# Shaping a nanobody against a bacterial UPF0033 protein

The target is a bacterial UPF0033 domain-containing protein, and the binder is a nanobody. All structures and binding outcomes here are computed predictions, not experimental measurements.

Target sequence: MGLAGCKIDSVVDITGKICPYTVMEVRDALKGIETGQVLEVITDYKPAATESIPNFCQKKKYPVEVIENSDATFRLLIKKEE

Starting nanobody: EVQLVESGGGLVQPGGSLRLSCAASGYTDGIDWEGWYRQAPGKGREFVAAIYSSGIIHYADSVKGRFTISRDNSKNTVYLQMNSLRAEDTAVYYCAAFSYDYDTGLYWGQGTQVTVSS

The two are predicted to dock like this:
């Protein structure tokens, strides 16, 4: 089941950031939400959206969905798990 | 605690090569990302290259094709091979490390000077 239909509980906009500050801000934003909640991440840095943030989520066992917009920006939806 | 020590900087002519090393010590088990930044006189710190523990590698566009980052796990050391050096590569090069699990910012080395001059 995809995350795109879920309620979004928090948004972090990391546009203009490059590694590793992209993953750092995602990590920090996830500390600000509860287990089961969904964080939306907005970024214009393709390596973060397609590689490093998904890798972080995989290591944490957090479900993630990557959505590429027509203007080459990205939305990531991350569900915080236990 | 993680400590990072850079080495390999120096003076080199344009078109030349240098190999930088970043040796990590202390509690290195949790490092997920290591990379290089540089800072030229009068400019802000600029990303150069990074390697993740997963094997993912990223380069800044300005160094792609000229610089190669690599890792020797047996020595806890990351290398930056810099070829076809140009005057604009002149900077202090900093090694940095990051852990997903530690509630900290980046660990930084002290920096090593690279000067590209005729």
């Amino acid at each position: 089941m995809g995350l795109a239909g879920c309620k979004i509980d928090s948004v972090v906009d990391i546009t203009g950031k490059i590694c590793p500050y992209t993953v750092m801000e995602v990590r920090d934003a996830l500390k600000g939400i509860e287990t089961g909640q969904v964080l939306e991440v907005i970024t214009d840095y393709k390596p973060a959206a397609t590689e490093s943030i998904p890798n972080f989520c995989q290591k944490k066992k957090y479900p993630v969905e990557v959505i590429e917009n027509s203007d080459a920006t990205f939305r990531l939806l991350i569900k915080k798990e236990e | 605690e993680v400590q990072l020590v850079e080495s390999g900087g120096g003076l080199v002519q344009p078109g030349g090569s240098l190999r930088l090393s970043c040796a990590a010590s202390g509690y290195t088990d949790g490092i997920d990302w290591e990379g290089w930044y540089r800072q030229a006189p009068g400019k802000g710190r600029e990303f150069v290259a990074a390697i993740y523990s997963s094997g993912i590698i990223h380069y800044a566009d300005s160094v792609k094709g000229r610089f190669t980052i690599s890792r020797d796990n047996s020595k806890n050391t990351v290398y930056l091979q810099m070829n076809s050096l140009r005057a604009e590569d002149t900077a202090v090069y900093y090694c940095a490390a990051f852990s997903y699990d530690y509630d900290t910012g980046l660990y930084w080395g002290q920096g090593t000077q690279v000067t590209v001059s005729s």

Residues are numbered sequentially along each chain, without an antibody numbering scheme.

The starting design sits across helices and loops of the target. Binder Trp33 in CDR1 and framework residues Tyr37 and Phe47 gather around the target's Ile18, Cys19 and Pro20. CDR2 reaches target Pro47, Glu51, Ser52 and Asn55. From CDR3, Phe98 and Leu106 cover a hydrophobic patch around target Pro20 and Met24, while the loop's backbone hydrogen-bonds to target Arg27. Binder aspartates pair with the target's Lys31, Lys59 and Lys60.

Each round mutates the reference, meaning the best design so far, and is compared with it.

## Round 1: Tyr102Phe

Tyr102Phe in CDR3 leaves the modelled interface about level. Either residue hydrogen-bonds to target Arg27 through its backbone, so the hydroxyl appears dispensable. The starting design remains the reference.

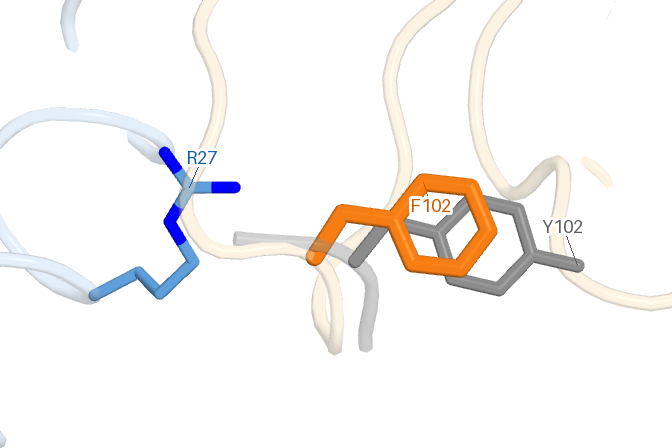
Tyr102Phe beside target Arg27, with the old side chain in gray, the new one in orange and target residues in blue. Dashes in these pictures mark polar contacts in a single prediction; only those that persist from model to model count as bonds in the text.

## Round 2: Tyr52Phe and Tyr100Phe

Tyr52Phe in CDR2 and Tyr100Phe in CDR3 together make little predicted difference. Binder Phe52 keeps its contact with target Ser52 and adds Cys19. Binder Phe100 still rests against target Val23, Phe56 and Lys59, but loses the hydrogen bond to Asn55. Neither mutation is kept.

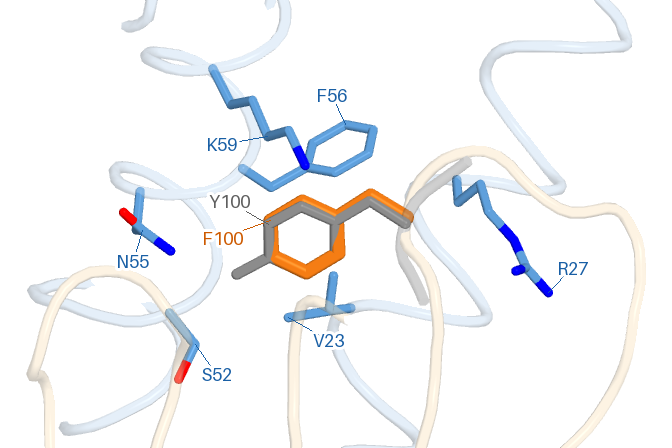
Tyr100Phe among target Val23, Asn55, Phe56 and Lys59.

## Round 3: Tyr100Glu

Tyr100Glu is predicted to improve binding. Glutamate gives up the hydrogen bond to target Asn55 but still touches Val23 and Phe56, and the packing against Lys59 becomes a salt bridge. A charged tip on a short hydrocarbon stem probably suits this border between hydrophobic and basic surface. Glu100 joins the reference.

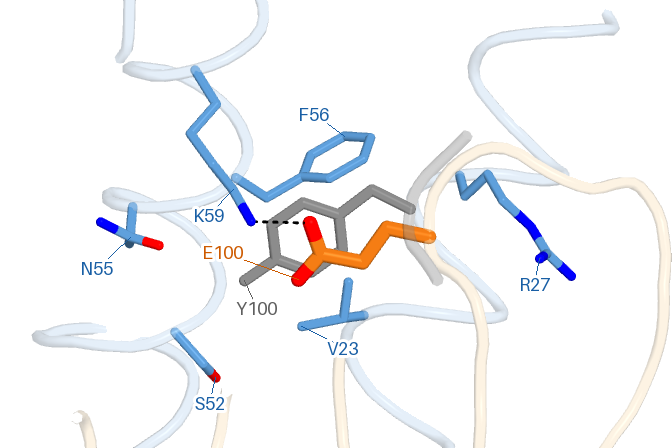
Tyr100Glu with target Val23, Asn55, Phe56 and Lys59.

## Round 4: Ser99Asp

With Ser99Asp in CDR3, the modelled interface deteriorates. Serine's backbone hydrogen-bonds to target Arg27, whereas the variant cannot be placed reliably, leaving the cause uncertain. Extra negative charge is evidently not enough, even near a basic surface. Serine stays.

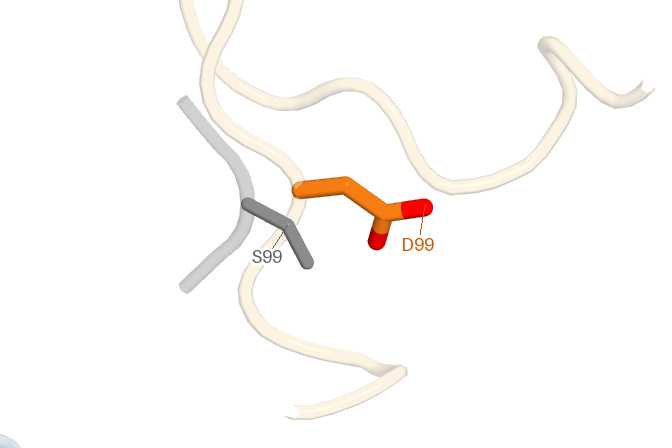
A close view of Ser99Asp, with no target residue near enough to be drawn.

## Round 5: Tyr52His

The calculation is indifferent to Tyr52His. In the current reference, binder Tyr52 lies against target Cys19, Val23 and Ser52, while histidine only grazes Asn55. A new salt bridge from binder Asp101 to target Lys59 may offset the lost packing. Tyrosine is retained.

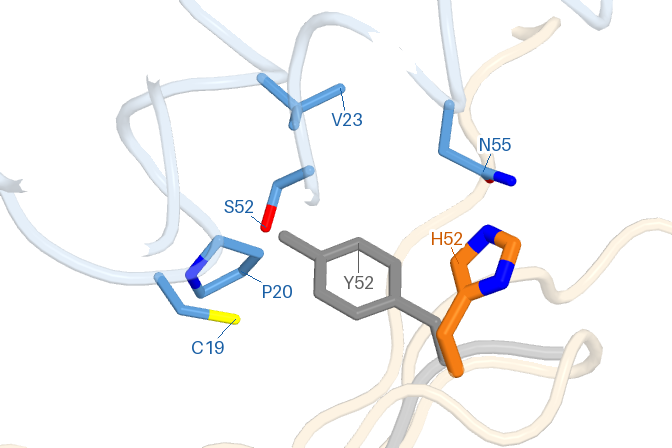
Tyr52His near target Cys19, Val23, Ser52 and Asn55.

## Round 6: Tyr102Ser

Tyr102Ser has no clear effect on predicted binding. The backbone keeps its hydrogen bond to target Arg27 and adds one to Lys31, and binder Asp103 no longer sits close to the like-charged target Asp28. These changes look helpful but yield no net gain, so the reference stands.

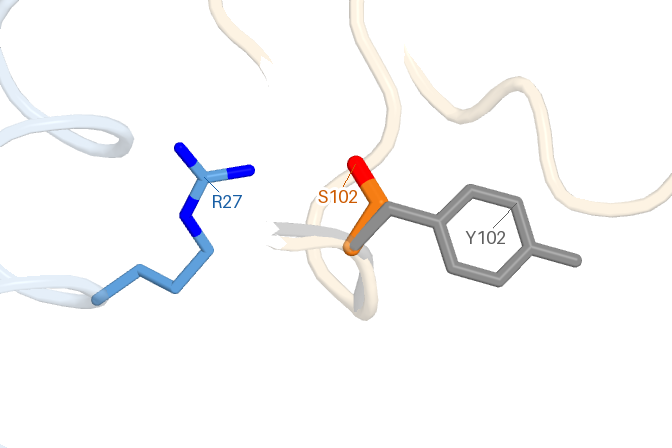
Tyr102Ser next to target Arg27.

## Round 7: Leu106Ile

Leu106Ile, near the end of CDR3, is favored by the calculation. Both residues nestle against target Pro20, Tyr21 and Met24, so the local contacts do not explain the difference. Isoleucine branches closer to the backbone and may subtly reposition the loop, where Asp101 gains a salt bridge to target Lys59. Ile106 is carried forward alongside Glu100.

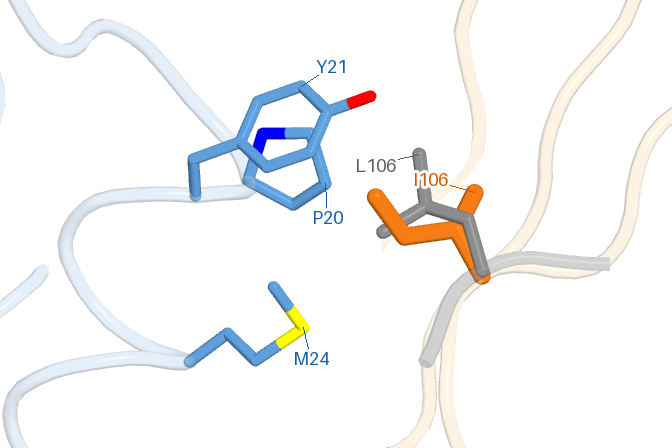
Leu106Ile against target Pro20, Tyr21 and Met24.

## Round 8: Asp32Pro and Phe98Lys

Asp32Pro in CDR1 and Phe98Lys in CDR3 are predicted to impair binding severely. In the reference, Asp32 pairs with target Lys59, and Phe98 spans target Pro20, Val23, Met24 and Arg27. The variant has no dependable bound position. Removing a salt bridge could be costly, as could putting a positive charge on hydrophobic surface beside an arginine, but the effects cannot be separated. Both mutations are dropped.

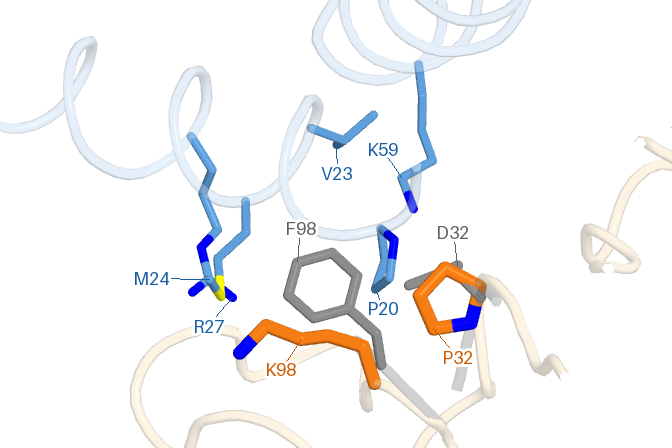
Phe98Lys and Asp32Pro laid onto the earlier design's pose, with target Pro20, Val23, Met24, Arg27 and Lys59.

## Round 9: Trp33Phe

Trp33Phe in CDR1 is disfavored by the calculation. The smaller ring still meets target Cys19 and Pro20, but binder Phe98 loses touch with target Val23. Tryptophan's bulk may help support the surrounding packing, and it stays in place.

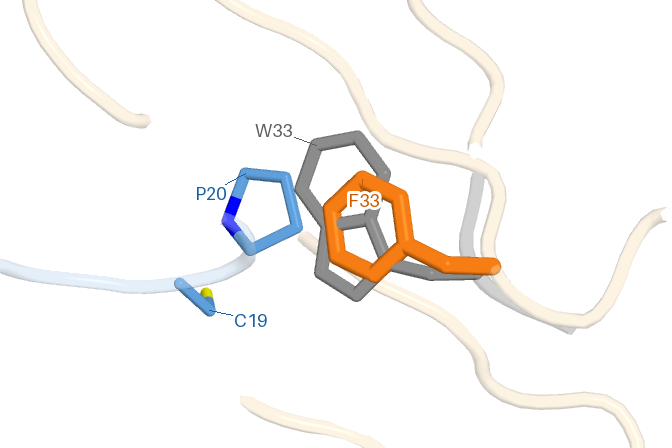
Trp33Phe beside target Cys19 and Pro20.

## Round 10: Tyr52Gln

The modelled interface deteriorates sharply with Tyr52Gln. Ring packing against target Ser52 gives way to a hydrogen bond with it. Meanwhile, binder His58 picks up contact with target Cys19 but loses its hydrogen bond to Glu51. Since histidine was tolerated at binder position 52, a flat ring may hold CDR2 in place better than a flexible amide. The reference is unchanged.

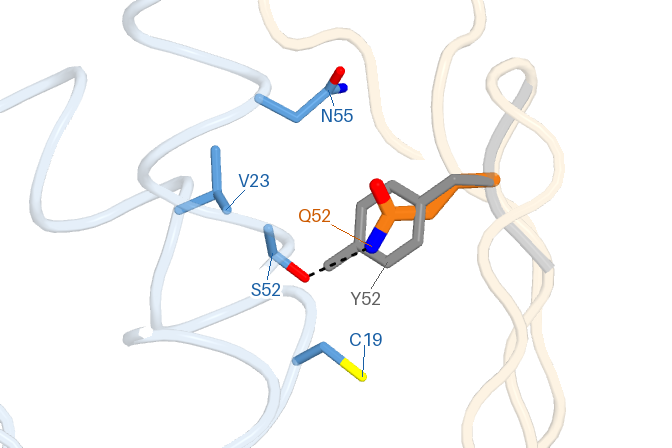
Tyr52Gln with target Cys19, Val23, Ser52 and Asn55.

## Round 11: Thr104Ser and Ile106Lys

The CDR3 pair Thr104Ser and Ile106Lys is strongly disfavored by the calculation. No trustworthy complex emerges to compare with Thr104's backbone bond to target Arg27 or Ile106's hydrophobic packing. Lysine on a nonpolar patch is the likelier problem on chemical grounds, though this round isolates neither mutation. Both are discarded.

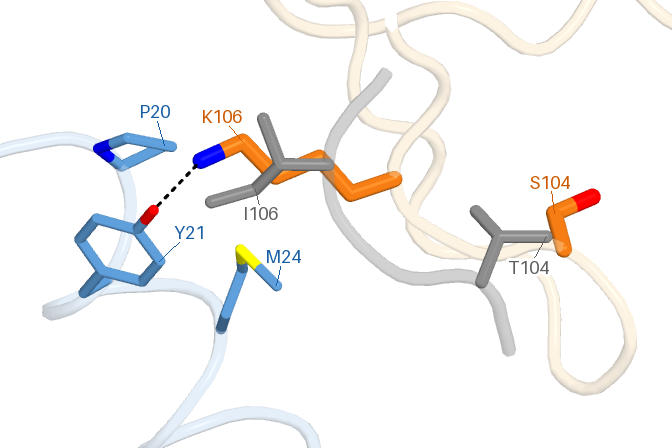
Ile106Lys and Thr104Ser, shown with target Pro20, Tyr21 and Met24.

## Round 12: Tyr52Trp and Tyr102Ser

With Tyr52Trp and Tyr102Ser, the modelled interface improves. Binder Trp52 keeps the contact with target Ser52 and extends to Val23. Binder Ser102 again bonds through its backbone to target Arg27 and Lys31. The close approach of binder Asp103 to target Asp28 disappears, as does Asp101's bridge to Lys59.

Serine alone was neutral in an earlier background, which suggests the larger ring is responsible, although the two could cooperate. Both enter the reference.

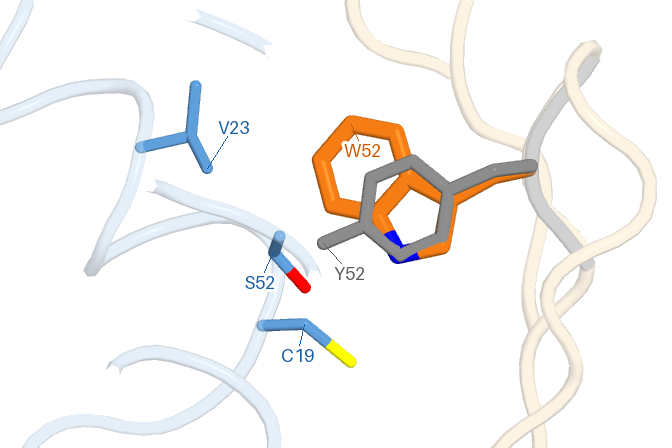
Tyr52Trp near target Cys19, Val23 and Ser52.

## Round 13: His58Tyr and Thr104Gly

Predicted binding holds steady under His58Tyr in CDR2 and Thr104Gly in CDR3. Like histidine, tyrosine leans on target Pro47 and hydrogen-bonds to Glu51, and glycine preserves the backbone bond to Arg27. Binder Ser102 gains a further bond to that arginine, but binder Asp32 and Ile56 lose their respective contacts with target Lys59 and Glu51. The pair is not adopted.

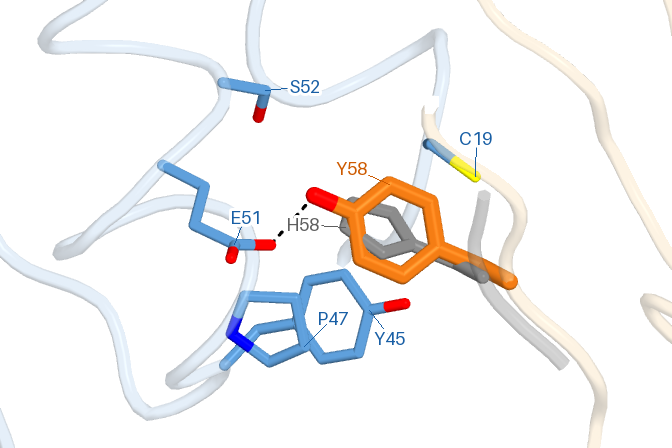
His58Tyr among target Cys19, Tyr45, Pro47, Glu51 and Ser52.

## Round 14: Trp52Phe

Trp52Phe is predicted to impair binding. Phenylalanine still touches target Ser52 but no longer reaches Val23. This single change supports the idea that tryptophan's broader surface is useful here, and Trp52 remains.

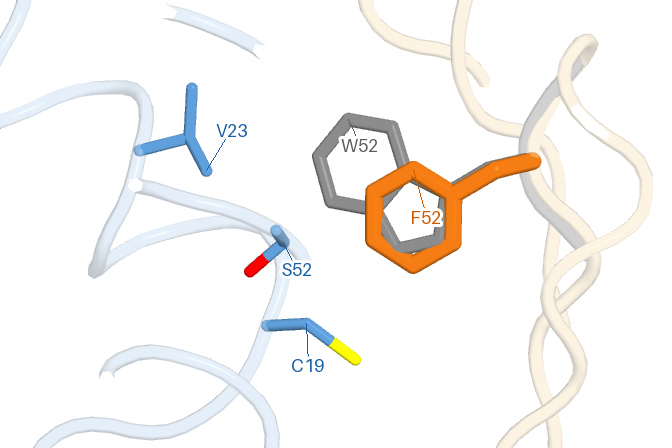
Trp52Phe with target Cys19, Val23 and Ser52.

## Round 15: Trp33Phe and His58Tyr

The calculation disfavors Trp33Phe combined with His58Tyr. Binder Phe33 retains target Cys19 and Pro20, and Tyr58 adds a hydrogen bond to the backbone of target Pro47 while keeping histidine's contacts. Binder Trp52 also reaches target Pro20. These gains cannot explain a decline, but round 9 points to the loss of Trp33. Neither change is kept.

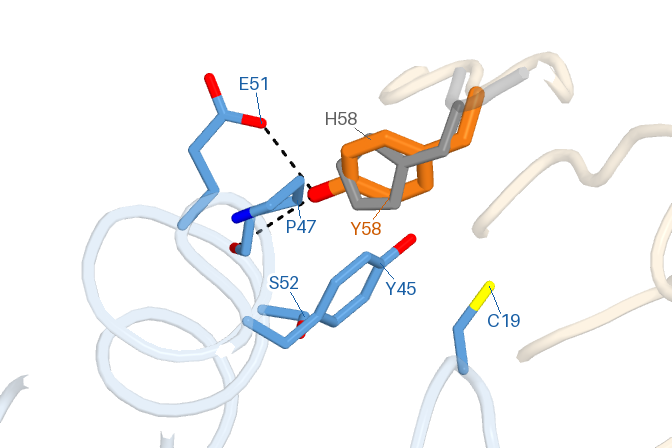
His58Tyr near target Cys19, Tyr45, Pro47, Glu51 and Ser52.

## Round 16: Thr104Gly

Thr104Gly alone leaves predicted binding essentially unchanged. The backbone bond to target Arg27 survives without a side chain, and binder Ser102 adds another bond to it. This tolerance further implicates lysine in round 11. The reference keeps threonine.

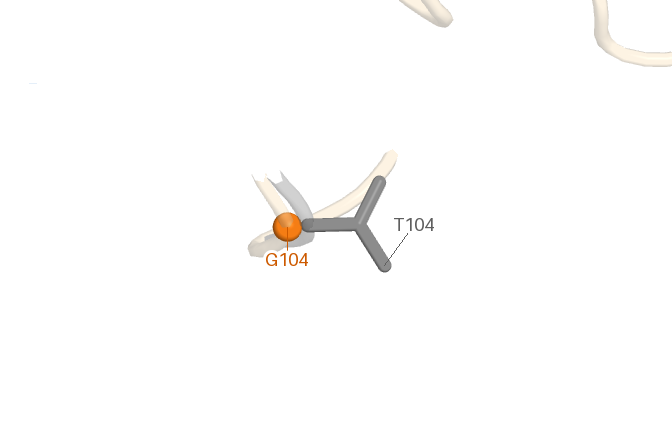
A close view of Thr104Gly, with no target residue near enough to be drawn.

## Round 17: Ile106Tyr

Ile106Tyr makes the modelled interface deteriorate badly. In this reference, isoleucine sits against target Pro20 and Tyr21, while the tyrosine variant finds no convincing placement. The site may be too tight for a long ring with a polar tip. Isoleucine is retained.

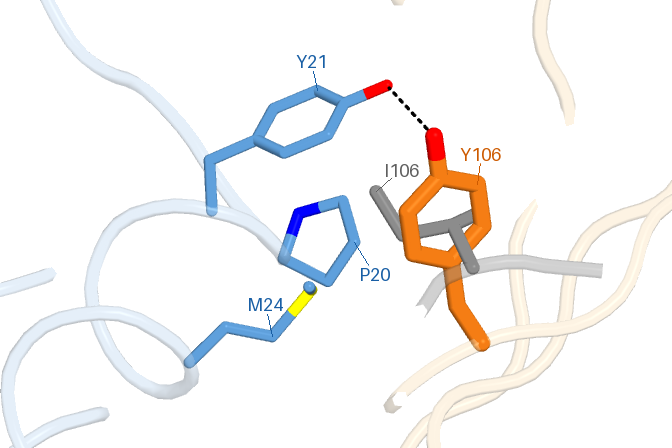
Ile106Tyr beside target Pro20, Tyr21 and Met24.

## The final design

The best design comes from round 12 and carries Tyr52Trp, Tyr100Glu, Tyr102Ser and Leu106Ile. The calculation favors it over the start by a wide margin, with moderate confidence in the predicted interface.

Final nanobody: EVQLVESGGGLVQPGGSLRLSCAASGYTDGIDWEGWYRQAPGKGREFVAAIWSSGIIHYADSVKGRFTISRDNSKNTVYLQMNSLRAEDTAVYYCAAFSEDSDTGIYWGQGTQVTVSS

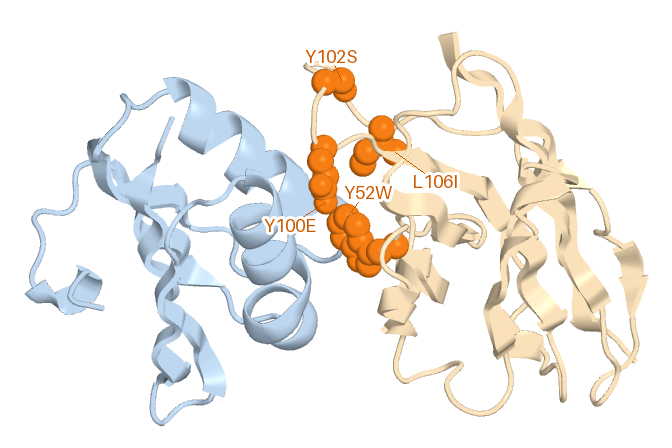
The final complex, with the target in pale blue, the binder in pale orange and side chains that differ from the start as orange spheres.

## What this target wants

The predictions favor close hydrophobic coverage of the target's surface from Ile18 to Met24. That means tryptophan at binder positions 33 and 52, and compact, branched isoleucine at 106. Binder Phe98 spans this patch, with Tyr37 and Phe47 alongside, though none of those three was tested alone.

At the basic rim, the models favor glutamate at binder position 100, where it can touch target Val23 and Phe56 while pairing with Lys59. Binder Asp32, Asp101 and Asp103 supply further salt bridges. Target Arg27 is held by the backbone of binder residues 99, 102 and 104, and the latter two tolerate small side chains. Binder position 58 accepts histidine and apparently tyrosine, either of which can rest on target Pro47 and bond to Glu51.

The predictions argue against shrinking either tryptophan to phenylalanine, and against glutamine at 52, aspartate at 99 or tyrosine at 106. Lysine on the hydrophobic patch, at binder position 98 or 106, also looks risky, although it was tried only in combination with other mutations.